# Mutating a nanobody against the phosphohistidine phosphatase SixA

Target, phosphohistidine phosphatase SixA: MRLYLMQHGKAKPKEVDPERNLSEEGVKEVERVAAFLEKAGIRVERIYHSGKRRAEQTAEIVAKHLGVEAKMAEGLDPLADIGIWAERLEKLDEDVMLVGHLPHLSRLANYLLSGNPDLDAVAFTFGGVVCLEREERKWRLLWAVRPEIVV

Starting nanobody, numbered sequentially along the chain: QVQLQESGGGLVQAGDSLRLSCTTSGSTFSIIAMGWFRQAPGEEREFGASISRSGRTYYADSVKGRFTISRDNAKNTVYLQMNSLKAEDTAVYYCAALAGFGGPPNIEVLYWGQGTQVTVSS

Backbone model:
């Protein structure tokens, strides 16, 4: 199965927007990445997000491009216990996207790849996507993309 | 959820050194990156330095070589050692809990401290 870990796009600071909606730049960057994923033929059964506005908006943009629904799920907040999704993912055989936050996404990715959530080896950025694959109970990094390298 | 308390600010002379401390409450210190920002009178808050949970550091050009960020995970404390202080370093210094390690524009502040005043007289 393939797992797509996406950090939400750039958001407005809380002082400007208490809901922290995506900035105009954040929307444009997420649209570019979503269009790239669509053109590359990326397919997922579901997109999950944390429920925070910036993650929800990011997930909805990608969901529109990939022709799937986005759904809120527990365990995707910035400081969420990585065990929640680590355990769910061991039982999933379908491809999914998680739209979330740091440090959670980084800790989850490093844990799946190495057993060490503190490895700090996989770098995320706003609107970036990291693709992991589980094969025979082993996780591998397949690719990572960032808005700045996607046209 | 996470509360941050700065200490160590004060009045010093240009060329002096000063050490700031920031102690965190709660159980999440070991899993978060930390940073120091500053705000001079009439200016926007600007990034100074950050440190990953594993101890990697990043500095703004304006302080690189003069300031050193460090952390003690056993004490839930992050430090800023400021050397060769200049009048333009006068600001309120803020500790921050960061979503991830790095510098602008790729950092997101999860929690701010209350700030500590540093005044550098010539």
């Amino acid at each position: 199965m393939r797992l797509y870990l996406m950090q939400h796009g750039k958001a407005k600071p809380k002082e400007v927007d208490p809901e922290r909606n995506l900035s105009e730049e954040g929307v444009k960057e997420v649209e570019r990445v979503a269009a790239f994923l669509e053109k590359a033929g990326i397919r997922v059964e579901r997109i999950y997000h944390s429920g925070k506005r910036r993650a929800e908006q990011t997930a909805e943009i990608v969901a529109k491009h990939l022709g799937v629904e986005a759904k809120m799920a527990e365990g995707l907040d910035p400081l969420a216990d990585i065990g929640i999704w680590a355990e769910r993912l061991e039982k999933l055989d379908e491809d999914v996207m998680l739209v979330g936050h740091l440090p959670h996404l980084s800790r989850l990715a490093n844990y799946l790849l190495s057993g060490n959530p503190d490895l700090d080896a996989v770098a995320f950025t706003f609107g970036g996507v990291v693709c992991l694959e589980r094969e025979e109970r082993k996780w591998r990094l397949l690719w990572a993309v960032r808005p700045e390298i996607v046209v | 959820q996470v509360q941050l308390q700065e200490s160590g600010g004060g009045l010093v002379q240009a060329g002096d050194s000063l050490r700031l401390s920031c102690t965190t409450s709660g159980s999440t210190f070991s899993i978060i990156a930390m940073g120091w920002f500053r705000q001079a009178p009439g200016e926007e808050r600007e990034f100074g330095a950050s440190i990953s949970r594993s101890g990697r550091t990043y500095y703004a050009d304006s302080v690189k070589g003069r300031f050193t960020i460090s952390r003690d995970n056993a004490k839930n404390t992050v430090y800023l050692q400021m050397n060769s202080l200049k009048a333009e370093d006068t600001a309120v210094y803020y500790c921050a809990a960061l979503a991830g390690f790095g510098g602008p524009p790729n950092i997101e502040v999860l929690y701010w401290g209350q700030g500590t005043q540093v005044t550098v007289s010539s």

All structures and binding changes here were computed predictions, not laboratory measurements.

1. Binding with Arg56→Gln/Asn106→Lys was predicted to worsen sharply against the starting nanobody, the first reference. The binder's Arg56 had formed a salt bridge with SixA's Asp120, and its Asn106 a hydrogen bond with SixA's Thr125. The variant could not be placed reliably on the target, so disruption of those polar pairings was only a plausible explanation.

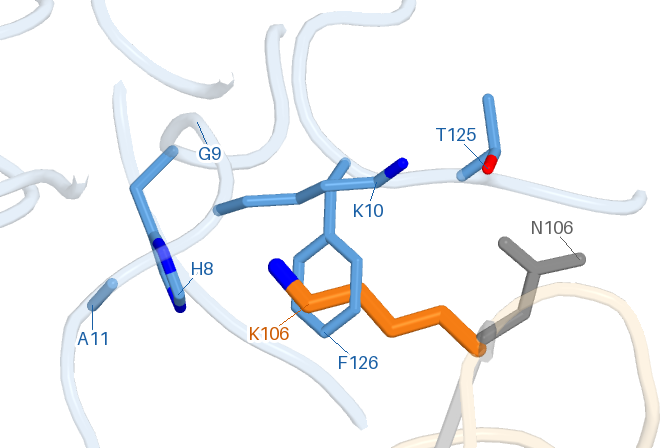
Asn106→Lys overlaid on the reference pose near SixA's Lys10, Thr125 and Phe126, with the old side chain gray, the new one orange and target residues blue. The close-ups each come from a single predicted structure, whose polar contacts are dashed; the description keeps to bonds found in a majority of the models.

2. Following Ala99→Thr/Leu110→Asp, SixA was expected to be bound far more weakly than by the reference. These CDR3 residues had rested against the target's Leu102 and Pro78, respectively. No dependable pose emerged, but polar groups are costly to bury against such nonpolar partners.

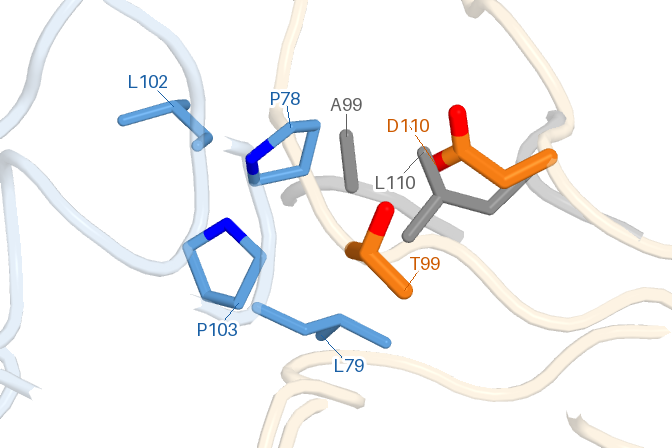
Ala99→Thr/Leu110→Asp overlaid on the reference pose, with SixA's Pro78, Leu79, Leu102 and Pro103.

3. In the modelled complex, the Ile31→Gln/Ala99→Tyr design bound much less favorably than the reference. Ile31 in CDR1 had packed against SixA's Arg107. Glutamine may have weakened that packing, or tyrosine may have been too bulky beside the target's Leu102; the pose was too uncertain to tell.

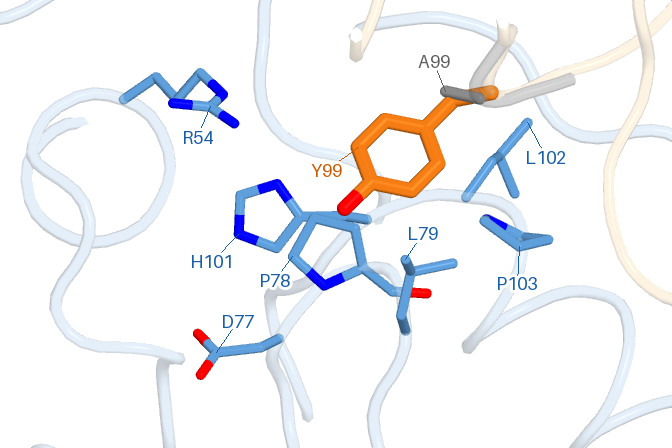
Ala99→Tyr overlaid on the reference pose near SixA's Pro78, Leu79, His101 and Leu102.

4. Leu110→Asp/Tyr111→Asn made the binder stick far less tightly in the prediction. Its Tyr111 had only grazed SixA's Leu79, whereas its Leu110 had packed against SixA's Pro78. Both designs containing Asp110 lacked a reliable pose, casting suspicion on that charge, although it was never tested alone.

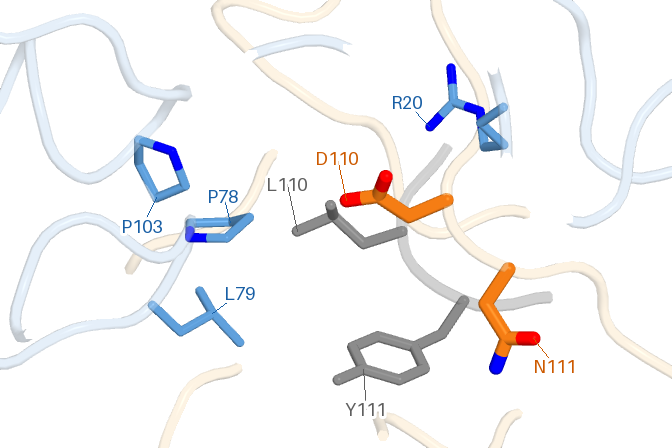
Leu110→Asp/Tyr111→Asn with SixA's Arg20, Pro78, Leu79 and Pro103.

5. According to the model, Gly100→Thr/Glu108→Tyr likely diminished binding greatly. In CDR3, Gly100 had merely brushed SixA's Leu102, but Glu108 had formed salt bridges with the target's Arg20 and Arg54, hydrogen-bonded to its His8 and packed against its Arg20 and Phe126. The new arrangement was uncertain, though a neutral tyrosine could hardly replace a carboxylate beside those arginines.

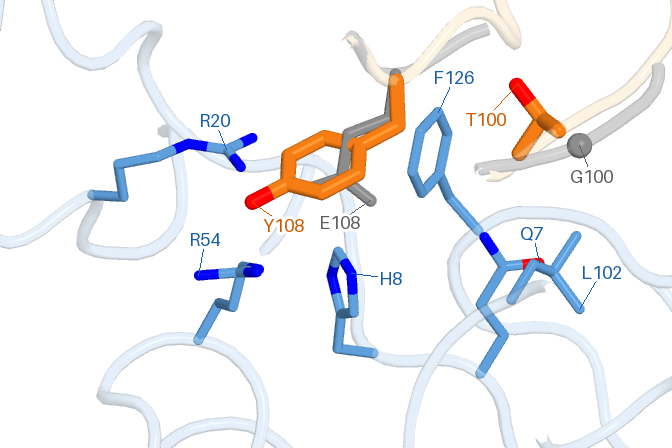
Gly100→Thr/Glu108→Tyr overlaid on the reference pose near SixA's His8, Arg20, Arg54, Leu102 and Phe126.

6. The predicted change in binding for Ser54→His/Pro105→Asp was an increase. Ser54 in CDR2 had scarcely reached SixA's Asp120, while the larger histidine packed against it and hydrogen-bonded to the target's Asp118 backbone. The binder's position 105 made only glancing contact before and after, so histidine seemed the likelier contributor. This design became the reference.

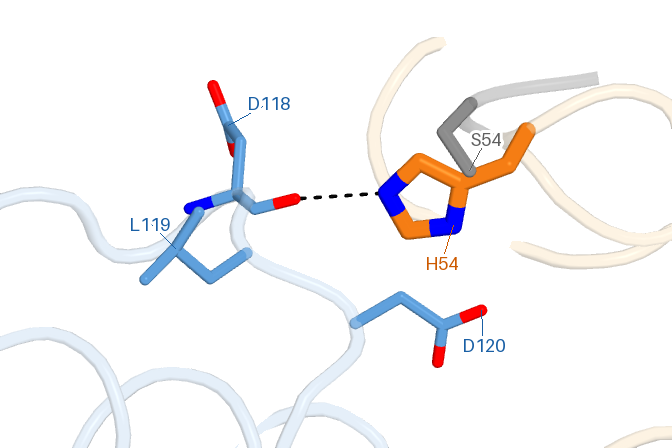
Ser54→His beside SixA's Asp118, Leu119 and Asp120.

7. Binding with Arg56→Leu/Asp105→Ser was predicted to worsen. Leucine gave up the salt bridge to SixA's Asp120 and found no lasting contact, while serine skimmed the target's Lys10 and Phe126 just as aspartate had. The lost charge pair was the likelier cause, consistent with design 1.

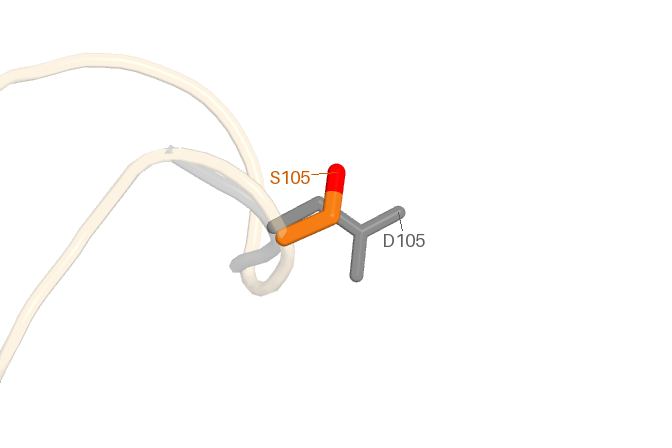
Asp105→Ser, with no target residue near enough to be drawn.

8. Following Ile32→Leu/Arg53→Ser, SixA was expected to be bound better than by the reference. Leu32 in CDR1 settled against the target's Leu79, which isoleucine had hardly touched, perhaps because leucine branches farther from the backbone. Ser53 in CDR2 gave up arginine's salt bridge to SixA's Asp118 without a steady replacement, so that bridge was dispensable in this combination. Both mutations were carried forward.

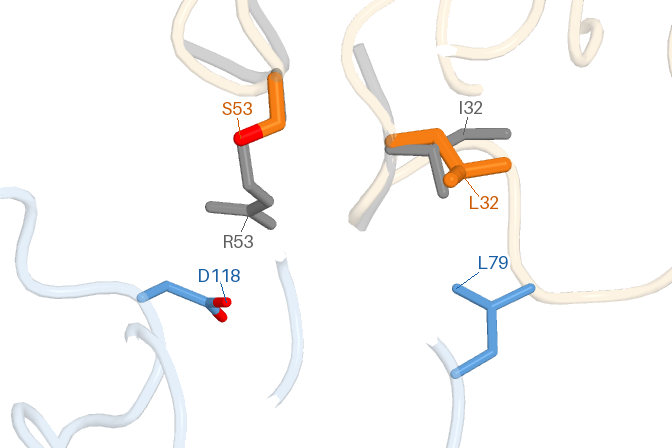
Ile32→Leu/Arg53→Ser with SixA's Leu79 and Asp118.

9. In the modelled complex, the Thr28→Glu/Glu108→Gln design bound far less favorably than the reference, with no trustworthy pose. Glutamine kept the shape of the binder's Glu108 but not the charge that had paired with SixA's Arg20 and Arg54. That echoed design 5, although putting a charge at the binder's position 28, which had leaned on SixA's Leu79, may also have hurt.

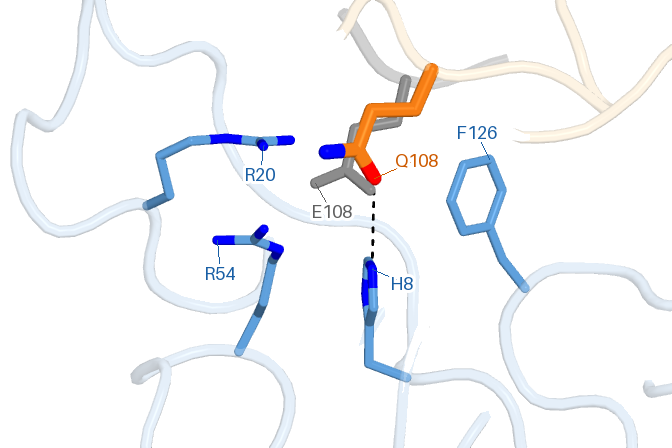
Glu108→Gln among SixA's His8, Arg20, Arg54 and Phe126.

10. Put simply, Ile31→Leu/Asn106→Asp made the predicted grip much weaker. The binder's Ile31 had by now packed against SixA's Leu79, Pro103 and Arg107, and leucine retained only Arg107. At the binder's position 106, light contact with the target's Thr125 and Phe126 persisted. Lost hydrophobic packing offered an explanation, though the added charge could not be excluded.

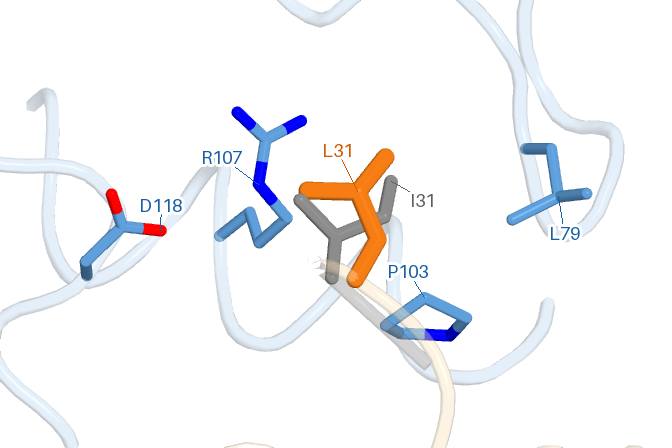
Ile31→Leu with SixA's Leu79, Pro103, Arg107 and Asp118.

11. From what the model said, Phe101→Tyr/Gly103→Asp likely enhanced binding. Phe101 in CDR3 had held no stable contact. Tyrosine packed against SixA's Leu102, Ala123 and Phe124 and hydrogen-bonded to its Ser106 and Phe124 backbone, suggesting that the added hydroxyl anchored the ring. The binder's Asp103 found no steady partner. Elsewhere, its Leu32 gained packing with SixA's Pro103 and its Asn106 regained the hydrogen bond to Thr125, while its Ala99 came off the target's Leu102. This design became the reference.

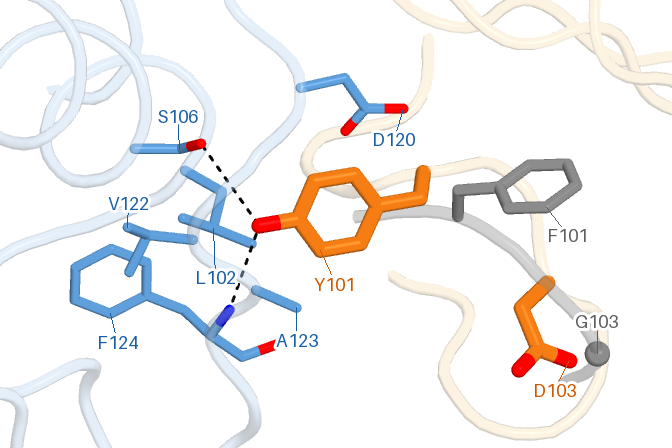
Phe101→Tyr/Gly103→Asp near SixA's Leu102, Ser106, Ala123 and Phe124.

12. The computed change in binding for Leu32→His/Tyr101→Arg was a large decrease. Arginine still touched SixA's Ala123 and gained a salt bridge and backbone hydrogen bond with its Asp120, but lost tyrosine's other contacts. Histidine kept the target's Leu79 but not its Pro103. Packing also shifted from the binder's Thr28 to its Ala99 and Tyr111. The new contacts apparently could not repay these losses.

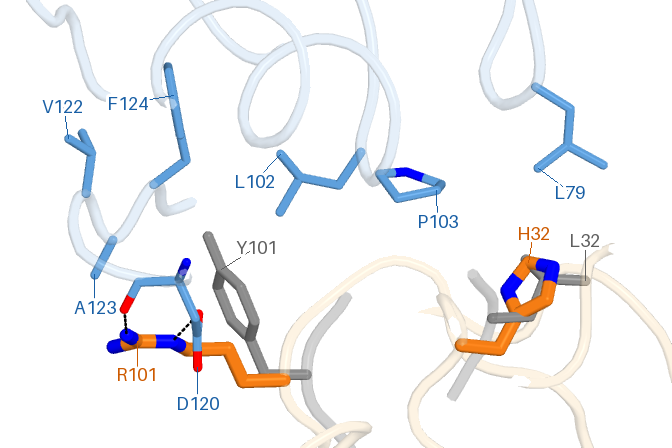
Leu32→His/Tyr101→Arg near SixA's Leu79, Pro103, Asp120, Ala123 and Phe124.

13. Binding with His54→Asp/Pro104→Asp was predicted to worsen greatly. Aspartate at position 54 lost histidine's hold on SixA's Asp118 and Asp120 and brought a negative charge close to the latter, making repulsion a likely factor. The binder's position 104 had no steady contact in either form, and its Leu32 slipped off the target's Pro103.

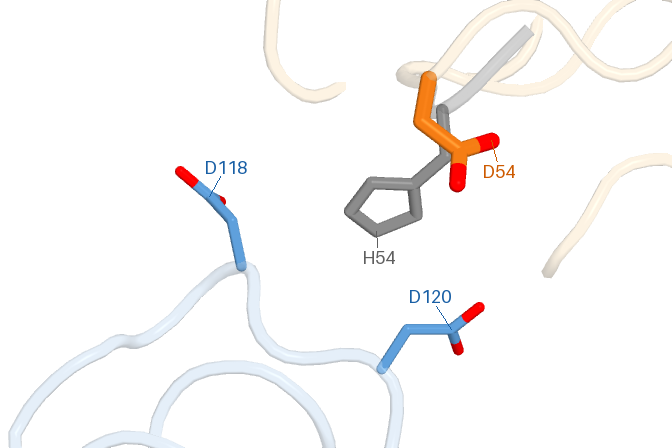
His54→Asp beside SixA's Asp118 and Asp120.

14. Following Ile31→Thr/Leu110→Gln, SixA was expected to be bound far worse than by the reference. Threonine kept the target's Arg107 but lost its Leu79, while glutamine still lay against its Pro78. The binder's Leu32 also left Leu79, and its Tyr101 lost the hydrogen bond to SixA's Ser106. Although the binder's Tyr111 gained packing with Leu79, the polar replacements seemed to loosen the wider interface.

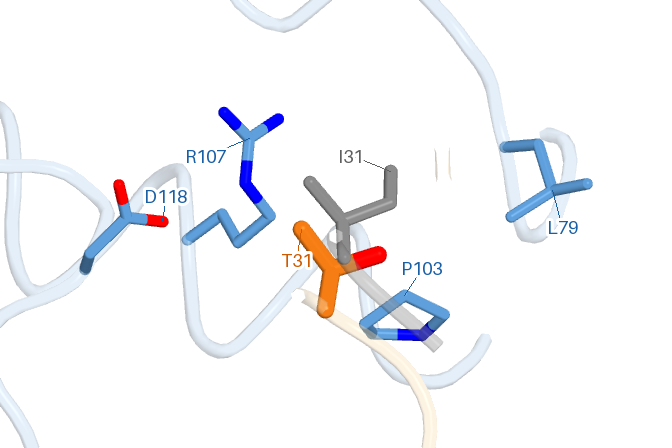
Ile31→Thr with SixA's Leu79, Pro103, Arg107 and Asp118.

15. In the modelled complex, the Leu32→Phe/Leu110→Arg design bound much less favorably than the reference. The binder's Leu32 had fitted against SixA's Leu79 and Pro103, and its Leu110 against SixA's Pro78. Without a reliable pose, crowding by phenylalanine and burial of arginine's charge both remained conjectures.

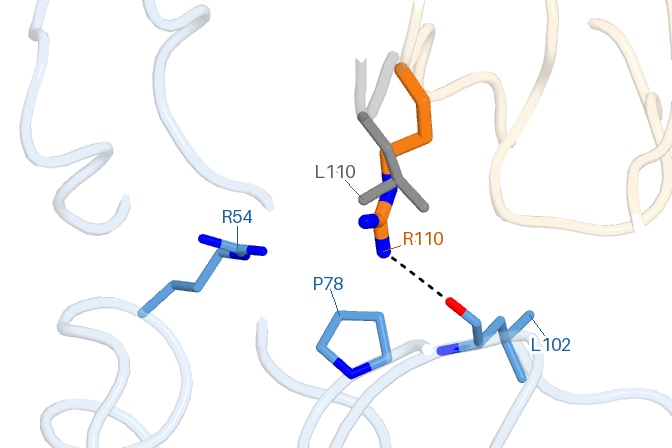
Leu110→Arg near SixA's Arg54, Pro78 and Leu102.

16. Leu32→Gly/His54→Asn made the binder stick far less tightly in the prediction. Glycine left no side chain to meet SixA's Leu79 and Pro103. Asparagine hydrogen-bonded to the target's Asp120 but lost histidine's packing and its bond to the Asp118 backbone. The binder's Trp112 also lost a hydrogen bond to SixA's Glu15, and new packing between the binder's Tyr111 and SixA's Leu79 apparently did not compensate.

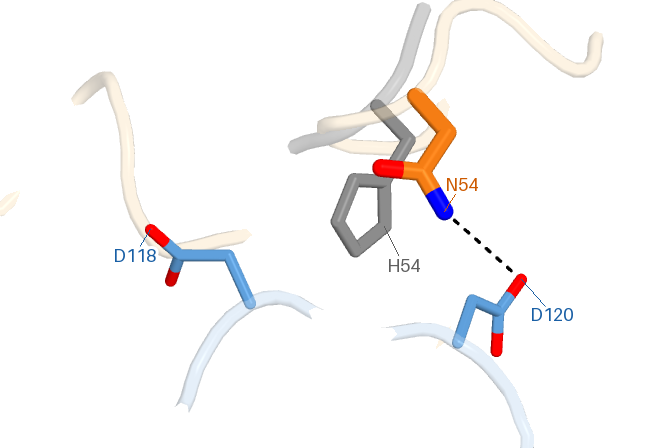
His54→Asn beside SixA's Asp118 and Asp120.

The best design overall was design 11, carrying Ile32→Leu/Arg53→Ser/Ser54→His/Phe101→Tyr/Gly103→Asp/Pro105→Asp. It was predicted to bind far better than the starting nanobody, through a confidently modelled interface.

Final sequence: QVQLQESGGGLVQAGDSLRLSCTTSGSTFSILAMGWFRQAPGEEREFGASISSHGRTYYADSVKGRFTISRDNAKNTVYLQMNSLKAEDTAVYYCAALAGYGDPDNIEVLYWGQGTQVTVSS

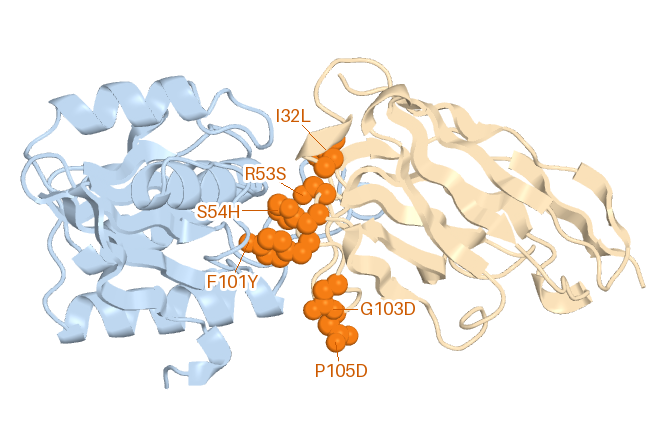
The final complex, with SixA pale blue, the nanobody pale orange and side chains that differ from the start as orange spheres.

Against SixA, the predictions favored a binder with Glu108 facing the target's His8, Arg20 and Arg54, and Tyr101 combining ring packing with hydrogen bonds to the target's Ser106 and Phe124. They favored aliphatic Ile31, Leu32 and Leu110, alongside Thr28, over the target's nonpolar Pro78, Leu79 and Pro103. Shape seemed to matter there, with isoleucine preferred at 31 and leucine at 32. SixA's acidic Asp118 and Asp120 appeared to suit histidine at binder position 54 and arginine at 56, although the latter was not among the final contacts. The binder's Asn106 and framework Trp112 added hydrogen bonds.

The predictions argued against neutralizing position 108, placing an acid at 54 or arginine at 101, enlarging Ala99, or making the aliphatic positions polar, charged or very different in size. Because mutations always came in pairs, each single-position preference remained an inference.